# A nanobody interface with a DUF6973 domain-containing protein

The starting design is a 118-residue nanobody that sits against an Enterobacterales DUF6973 domain-containing protein, using all three CDRs and part of its framework. All structures and binding outcomes here are computed predictions, not laboratory measurements.

Target sequence: MALEEHYEDYKNLSKQITESEKVFFVNDPYSIPIIHSAAQEASNETKRLFGINGHNDLSDAFRHCYFAAMLSRNLGYYDALDYLNAHESSPNNPIREKRMDTQNNYIGADIGRTQKRNSELSAMCFQAAQGGKLALY

Starting design: EVQLVESGGGLVQPGRSLTLSCAASGFTLPILAMGWYRQAPGKQRELVAAINRTKTGYADSVKGRFTISRDNAKNSIYLQMNSLRPEDTALYYCAAYAIEGLQIKLYWGQGTQVTVSS

Predicted structure:
């Protein structure tokens, strides 16, 4: 399940979160607008580059990488990974999807350590996707 | 009824200043974070500034020019916008985040227009 499917940017919304996400948000509420904005940017960029926001396909791998990269840059590497692990912690998350998403989250978080602007992080994640470096279902 | 009401927008010349205000009312849940977003014609809505009890943050495009602040007693936030540029022209939205159970709640105001033009 892609992260951007959890938020509706332009309307009031109520969105389900995991217990671990709640703990993260209560402890660092400043991160909420940052994570929300990054999720929307990841979705928009994925659609721009791939034409779709797919599930378990290459576009999904890119979206996780780019989202994680922005979070790592904006929140710091360890806080970004804490959130991403919290996000993936749902007991309903199929093991194969969780493994794939976790691998792509780590790759993205490493890319985000470069502290580059969005266009460069997107390009690095796109190169990783096209070069077979991202996990696929 | 939960409401976020923005005010303070208008038409101003480049280089001038405006102060936006957002008042939150009707909330039965604690507001954990608030922020300002903007949406220019033909563009996606983007986060401009965010604030909680202890931290503030800004988009790179506005750092050093815009300042977000909060009146803790009034559940209100402000955006001081200095050295305005034509590219700051947008509809500015106040947003508020709360959590109920295992749900994150996001609320939007109706927006206030800022137009920077000669």
């Amino acid at each position: 399940m892609a992260l951007e499917e959890h938020y509706e940017d332009y309307k009031n919304l109520s969105k389900q979160i995991t217990e671990s996400e709640k703990v993260f948000f209560v402890n660092d509420p400043y991160s909420i607008p940052i994570i929300h904005s990054a999720a929307q940017e990841a979705s928009n960029e994925t659609k721009r580059l791939f034409g779709i926001n797919g599930h378990n396909d290459l576009s999904d791998a890119f979206r996780h990488c780019y989202f994680a990269a922005m979070l790592s840059r904006n929140l710091g590497y360890y806080d970004a990974l804490d959130y991403l692990n919290a996000h993936e912690s749902s007991p309903n998350n199929p093991i194969r999807e969780k493994r794939m998403d976790t691998q792509n989250n780590y790759i993205g978080a490493d890319i985000g350590r470069t502290q580059k602007r969005n266009s460069e992080l997107s390009a690095m994640c796109f190169q990783a996707a096209q070069g077979g470096k991202l996990a696929l279902y | 009824e939960v409401q976020l009401v923005e005010s303070g927008g208008g038409l101003v010349q480049p280089g001038r200043s405006l102060t936006l205000s957002c008042a939150a009312s009707g909330f039965t849940l604690p507001i954990l974070a608030m922020g300002w977003y903007r949406q220019a014609p033909g563009k996606q809505r983007e986060l401009v500034a965010a604030i909680n009890r202890t931290k503030t943050g800004y988009a790179d495009s506005v750092k050093g020019r815009f300042t977000i602040s909060r009146d803790n007693a009034k559940n209100s936030i402000y955006l001081q916008m200095n050295s305005l540029r034509p590219e700051d022209t947008a509809l500015y939205y106040c947003a508020a985040y709360a959590i109920e159970g295992l749900q994150i709640k996001l609320y939007w105001g109706q927006g206030t227009q800022v137009t920077v033009s000669s």

Numbering runs sequentially along each chain and follows no antibody scheme. In CDR3, binder Leu102, Ile104 and Leu106 pair backbone to backbone with target Ile17, Lys15 and Leu13, in and around a short strand. CDR1, CDR2 and binder Leu47 and Tyr97 cover a helical face running from target Pro29 to Ser37. Each variant is built on and compared with the reference, the best design so far.

## The helical face and its rim

The modeled complex suggests that A33Y+A50L, versus the starting design, greatly loosens binding. Both binder alanines rest on target Pro33, and larger side chains plausibly cannot fit there. The variant has no reliable placement, so crowding is an inference and neither edit can be singled out. Both are dropped.

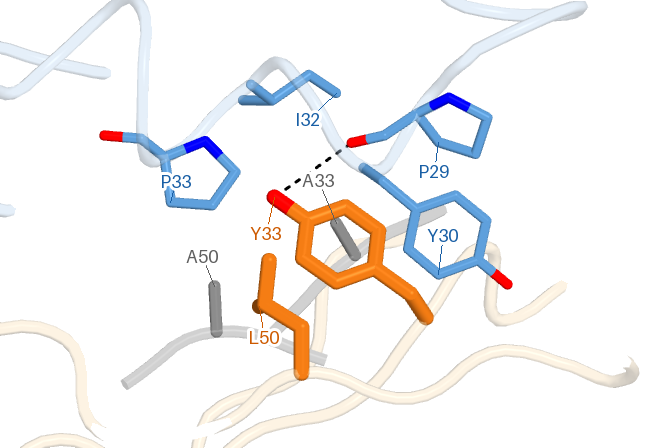
A33Y+A50L beside target Pro29, Tyr30, Ile32 and Pro33, with old side chains gray, new ones orange and target residues blue. Throughout, dashed lines are the polar contacts of just the one model drawn; a bond that most other predictions lack is treated as absent in the text.

The G57F change is predicted to help binding. In CDR2, Gly57 only grazes target Tyr30, whereas phenylalanine lies against target Tyr30, Ile34 and Asn74. The ring likely covers a largely nonpolar patch that glycine leaves open. Although binder Ile104 stops packing against target Lys15, this variant becomes the reference.

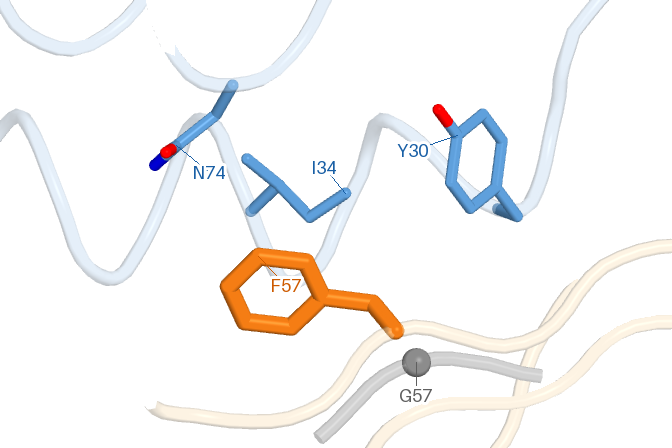
G57F with target Tyr30, Ile34 and Asn74.

For the Y97G+I99L variant, the computed strength of binding shrinks sharply. In the reference, binder Tyr97 spans target Ile32, Pro33 and His36 and hydrogen-bonds to the histidine, while binder Ile99 meets target Lys22 and Phe25. The variant cannot be positioned with confidence. Removing the ring is a likely cause, though I99L may contribute, and neither edit is kept.

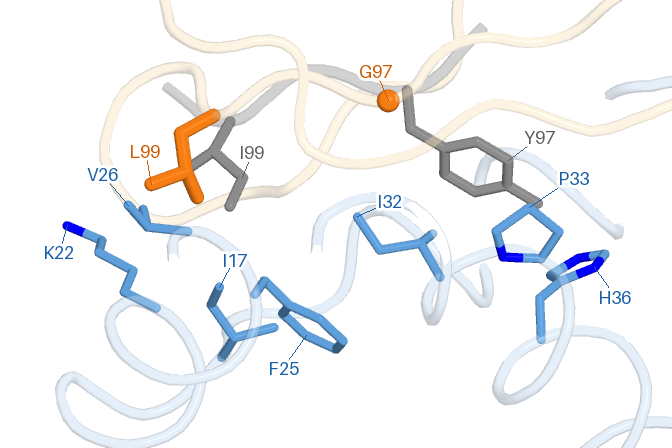
Y97G+I99L with target Lys22, Phe25, Ile32, Pro33 and His36.

Modeled engagement of the target by the K55V+L102T variant wanes markedly. Binder Lys55 forms a salt bridge with target Asp28 and leans on Tyr30; valine makes no lasting contact, and binder Phe57 also loses that tyrosine. In CDR3, Thr102 keeps the backbone pairing and hydrogen-bonds to target Gln16, but lacks leucine's packing against target Glu19 and Lys22. Threonine may be too short, although the two edits' effects cannot be separated. The reference stands.

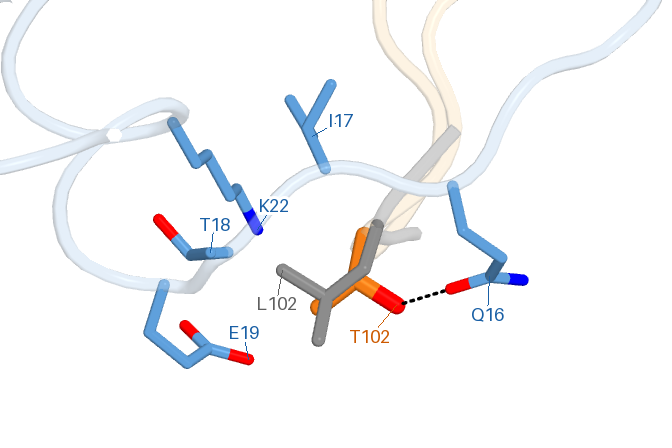
L102T with target Gln16, Ile17, Glu19 and Lys22.

## CDR3 along the target strand

The N52S+Q103I variant is expected to bind the target better. In CDR2, Ser52 touches target Pro29 as well as Tyr30. In CDR3, Gln103 only skims the strand in the reference, while isoleucine settles against target Ser14 and Lys15. Closer packing at either site may outweigh a lost backbone hydrogen bond from binder Leu102 to target Gln16. Both edits carry forward.

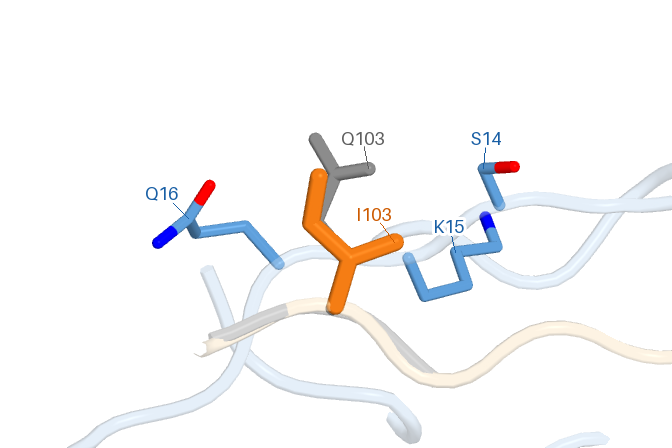
Q103I with target Ser14, Lys15 and Gln16.

M34L+I103V appears detrimental to predicted binding. Binder Val103 keeps target Ser14 but no longer reaches Lys15. In CDR1, Met34 has marginal contact with target Pro33, and leucine has none that persists. These small differences do not show which edit is responsible, and both are set aside.

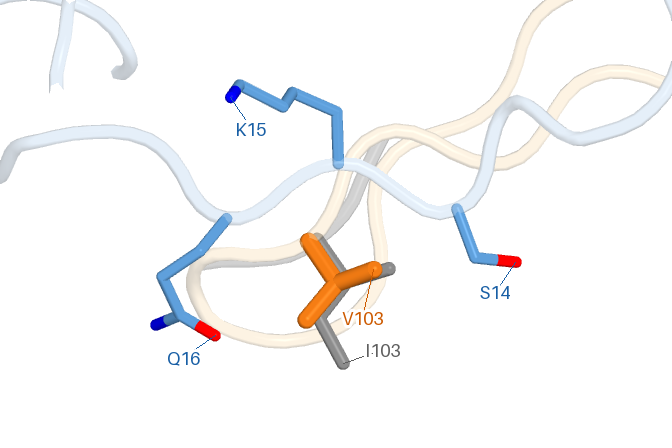
I103V with target Ser14, Lys15 and Gln16.

The modeled complex suggests that I104V+K105L leaves binding about the same. Binder Val104 loses target Ile32 but retains Ile17, Phe25 and the backbone bond to Lys15. Binder position 105 hardly engages the target as either lysine or leucine. Elsewhere, binder Leu106 gains a backbone bond with target Asn12, and binder Arg45 leaves target Tyr10. The reference is unchanged.

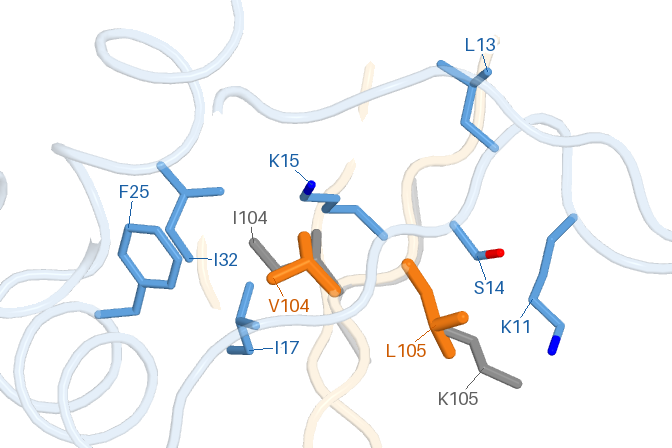
I104V+K105L with target Leu13, Ser14, Lys15, Ile17, Phe25 and Ile32.

The I104L+L106S change helps predicted binding. Binder Leu104 adds target Leu13 to the hydrophobic cluster of Ile17, Phe25 and Ile32 that isoleucine already touches. Binder Ser106 preserves the packing and backbone pairing with target Leu13 and adds a side-chain hydrogen bond to that residue's backbone. Either addition could explain the gain. Framework Tyr37 also trades its hydrogen bond to target His36 for contact with target Tyr10. This variant becomes the reference.

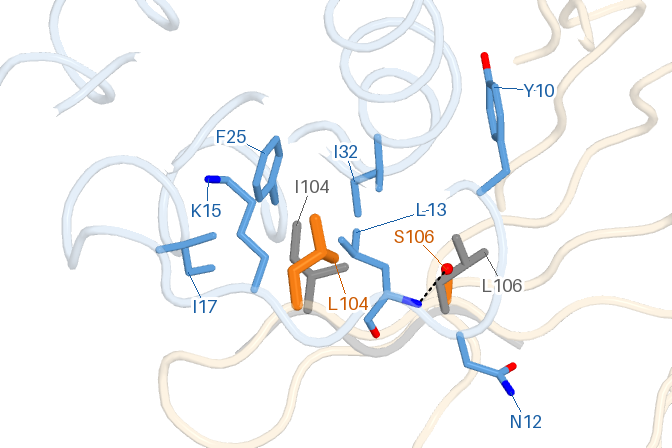
I104L+L106S with target Leu13, Lys15, Ile17, Phe25 and Ile32.

## Around target Asp28 and His36

For the K55G variant, the computed strength of binding persists. Glycine gives up the salt bridge to target Asp28 and most contact with Tyr30. Nearby, binder Ser52 and Arg53 gain hydrogen bonds to the target backbone at Tyr30 and Val26, respectively, and the arginine meets target Pro29. The salt bridge thus seems dispensable, perhaps because these neighbors compensate. The reference keeps Lys55.

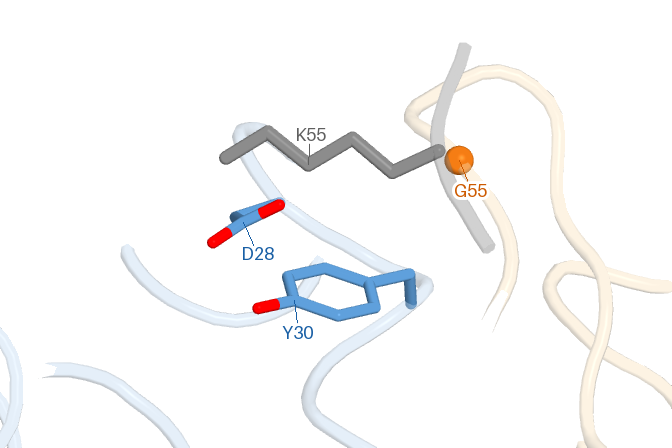
K55G with target Asp28 and Tyr30.

Predicted engagement of the target by the G101D+S106E variant wanes. Binder Asp101 retains glycine's backbone hydrogen bond to target Lys22. Binder Glu106 keeps only the backbone pairing with target Leu13 and reaches over to hydrogen-bond with target His36, which loses its contacts with binder Tyr97. Glutamate may displace a more useful partner, though a cost from aspartate remains possible. Neither edit is kept.

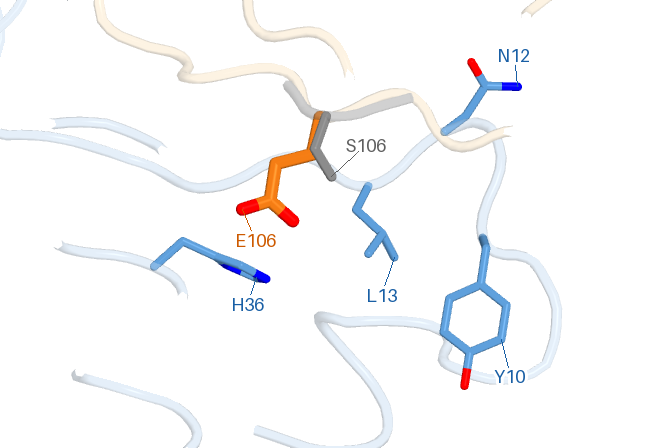
S106E with target Tyr10, Asn12, Leu13 and His36.

## Side chains across the strand and helix

The Y97I+I103Q variant is expected to bind the target far worse. Binder Ile97 touches only target Ile32, leaving Pro33 and His36. Binder Gln103 replaces packing along the strand with hydrogen bonds to target Ser14 and Gln16, and binder Ile99 and Ser106 each lose a contact. Reduced coverage of the helix is a plausible cause, but is not isolated. The reference stands.

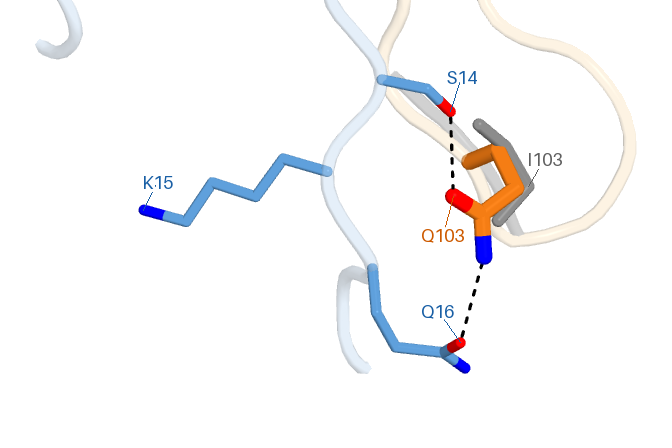
I103Q with target Ser14, Lys15 and Gln16.

I103V alone appears inconsequential for modeled binding. Valine holds target Ser14 and lets go of Lys15 and Gln16, while binder Leu102 gains a backbone hydrogen bond to that glutamine. This points toward M34L as the cost in M34L+I103V, although the reference has since changed. Binder Ile103 stays.

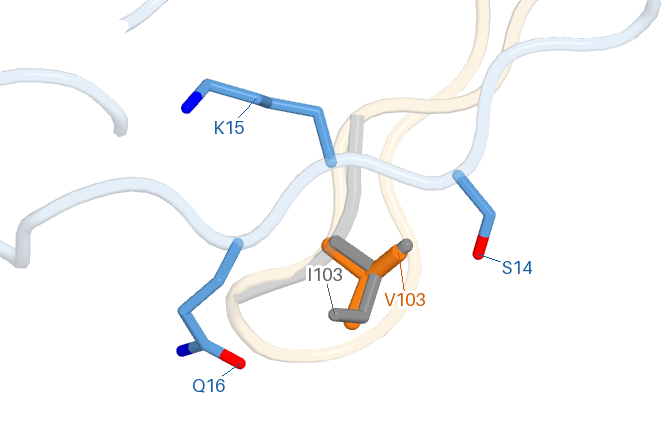
I103V beside target Ser14, Lys15 and Gln16.

The modeled complex suggests that Y97K+Y107P greatly loosens binding. Binder Lys97 still touches target Ile32 and Pro33 and hydrogen-bonds to His36, but does not pack against the histidine. A flexible, charged chain may be a poor substitute for a ring. Binder position 107 only brushes target Asn12 before and after, though proline could strain CDR3. Both edits are dropped.

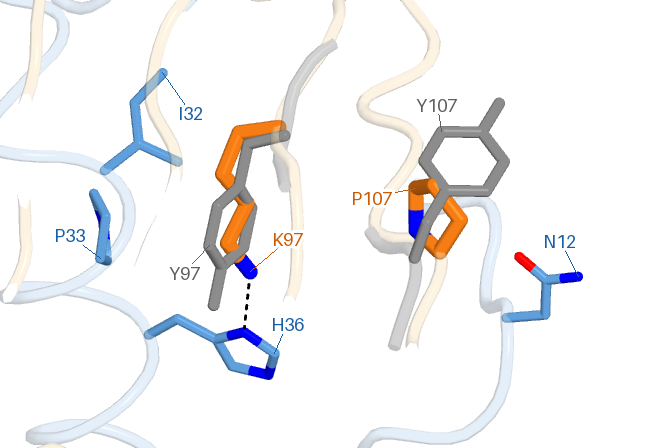
Y97K+Y107P with target Asn12, Ile32, Pro33 and His36.

The L102Y+I103S change is roughly neutral for predicted binding. Like leucine, binder Tyr102 pairs with the backbone of target Ile17 and lies against Glu19 and Lys22. Binder Ser103 exchanges packing for hydrogen bonds to target Ser14 and Gln16, suggesting that this polar stretch accepts either kind of contact. The reference is retained.

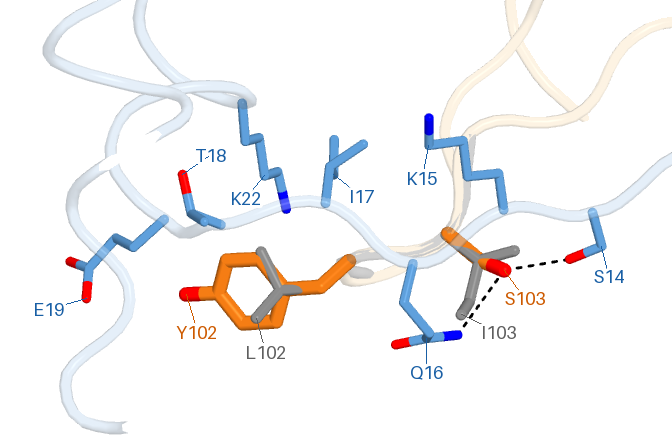
L102Y+I103S with target Ser14, Gln16, Ile17, Glu19 and Lys22.

For the Y97T+L104W variant, the computed strength of binding shrinks steeply. Binder Thr97 keeps only target Ile32 among tyrosine's partners. Binder Trp104 adds packing against target Lys15 and His36 but loses Leu13, and binder Tyr37 and Ser106 each lose a hydrogen bond. Tryptophan may fail to make up for the missing tyrosine, or may itself crowd the site. Neither edit carries forward.

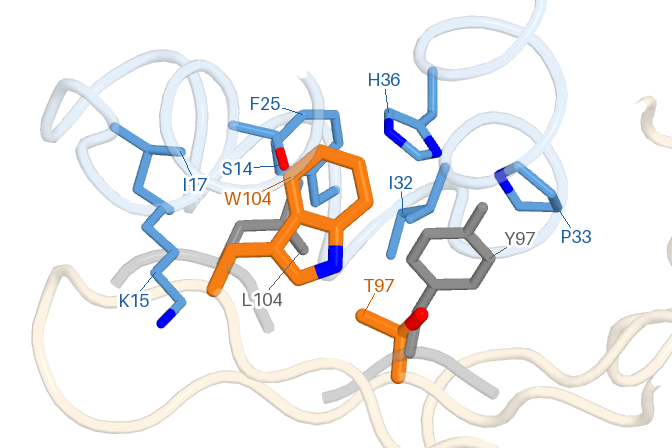
Y97T+L104W with target Lys15, Ile17, Phe25, Ile32, Pro33 and His36.

Modeled engagement of the target by the Y97L+L102Y variant wanes severely. Binder Leu97 covers target Ile32 and Pro33 but misses His36, and binder Ala33 and Tyr37 also lose contacts. Binder Tyr102 again preserves leucine's contacts, as in the neutral L102Y+I103S variant, so Y97L is the likelier cause. The reference stands.

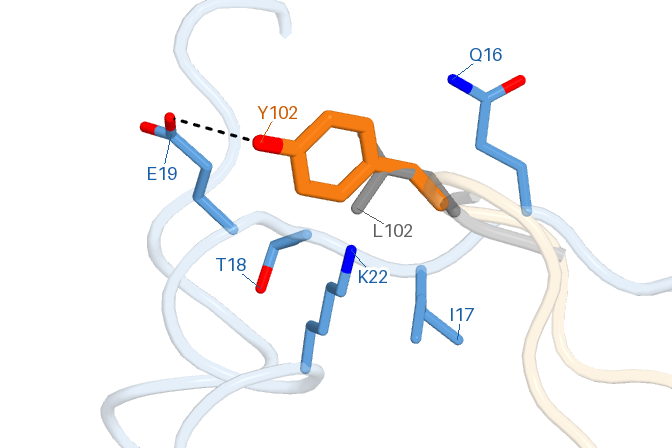
L102Y with target Gln16, Ile17, Glu19 and Lys22.

The F57W variant is expected to bind the target about equally well. Tryptophan meets target Tyr30, Ile34 and Asn74 just as phenylalanine does, so one ring seems sufficient for this patch. Binder Phe57 stays.

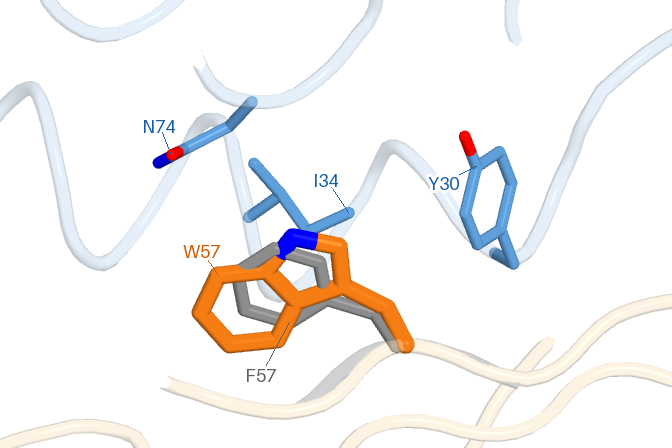
F57W with target Tyr30, Ile34 and Asn74.

## The whole interface

The best design overall carries N52S+G57F+Q103I+I104L+L106S. Its interface is modeled with confidence, and its predicted binding is far better than the starting design's.

Final design: EVQLVESGGGLVQPGRSLTLSCAASGFTLPILAMGWYRQAPGKQRELVAAISRTKTFYADSVKGRFTISRDNAKNSIYLQMNSLRPEDTALYYCAAYAIEGLILKSYWGQGTQVTVSS

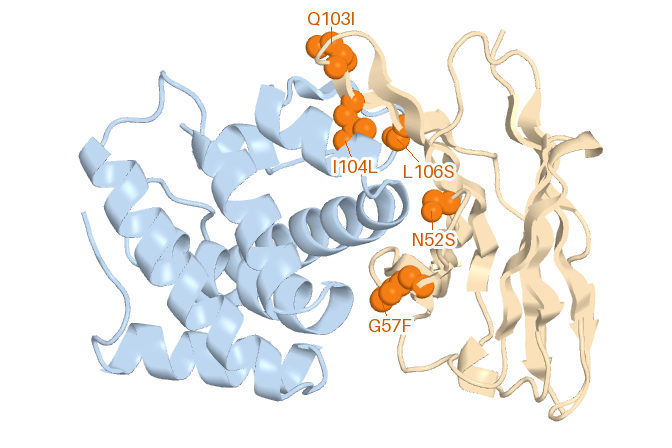
The final complex, with the target pale blue, the binder pale orange and side chains that differ from the start as orange spheres.

The predictions favor a binder that holds the target's helical face and strand together. On the helix, they favor tyrosine at binder position 97, where it packs against target Ile32, Pro33 and His36 and supplies a hydrogen bond. Every variant replacing it fares far worse, though each carries a second edit. They also favor an aromatic ring at binder position 57, the only gain traced to a single edit, and small residues at 33 and 50.

Along the strand, they favor backbone pairing through binder positions 102, 104 and 106, with leucine or tyrosine at 102 to reach target Glu19 and Lys22. Hydrophobic Leu104 with small, polar Ser106 is a favored binder pair, as is Ser52 with Ile103. Binder positions 55, 103 and 105 tolerate some variation.

The predictions argue against adding bulk at both binder alanines over target Pro33, giving up the tyrosine's contact with target His36, or making the K55V+L102T, M34L+I103V or acidic G101D+S106E combinations.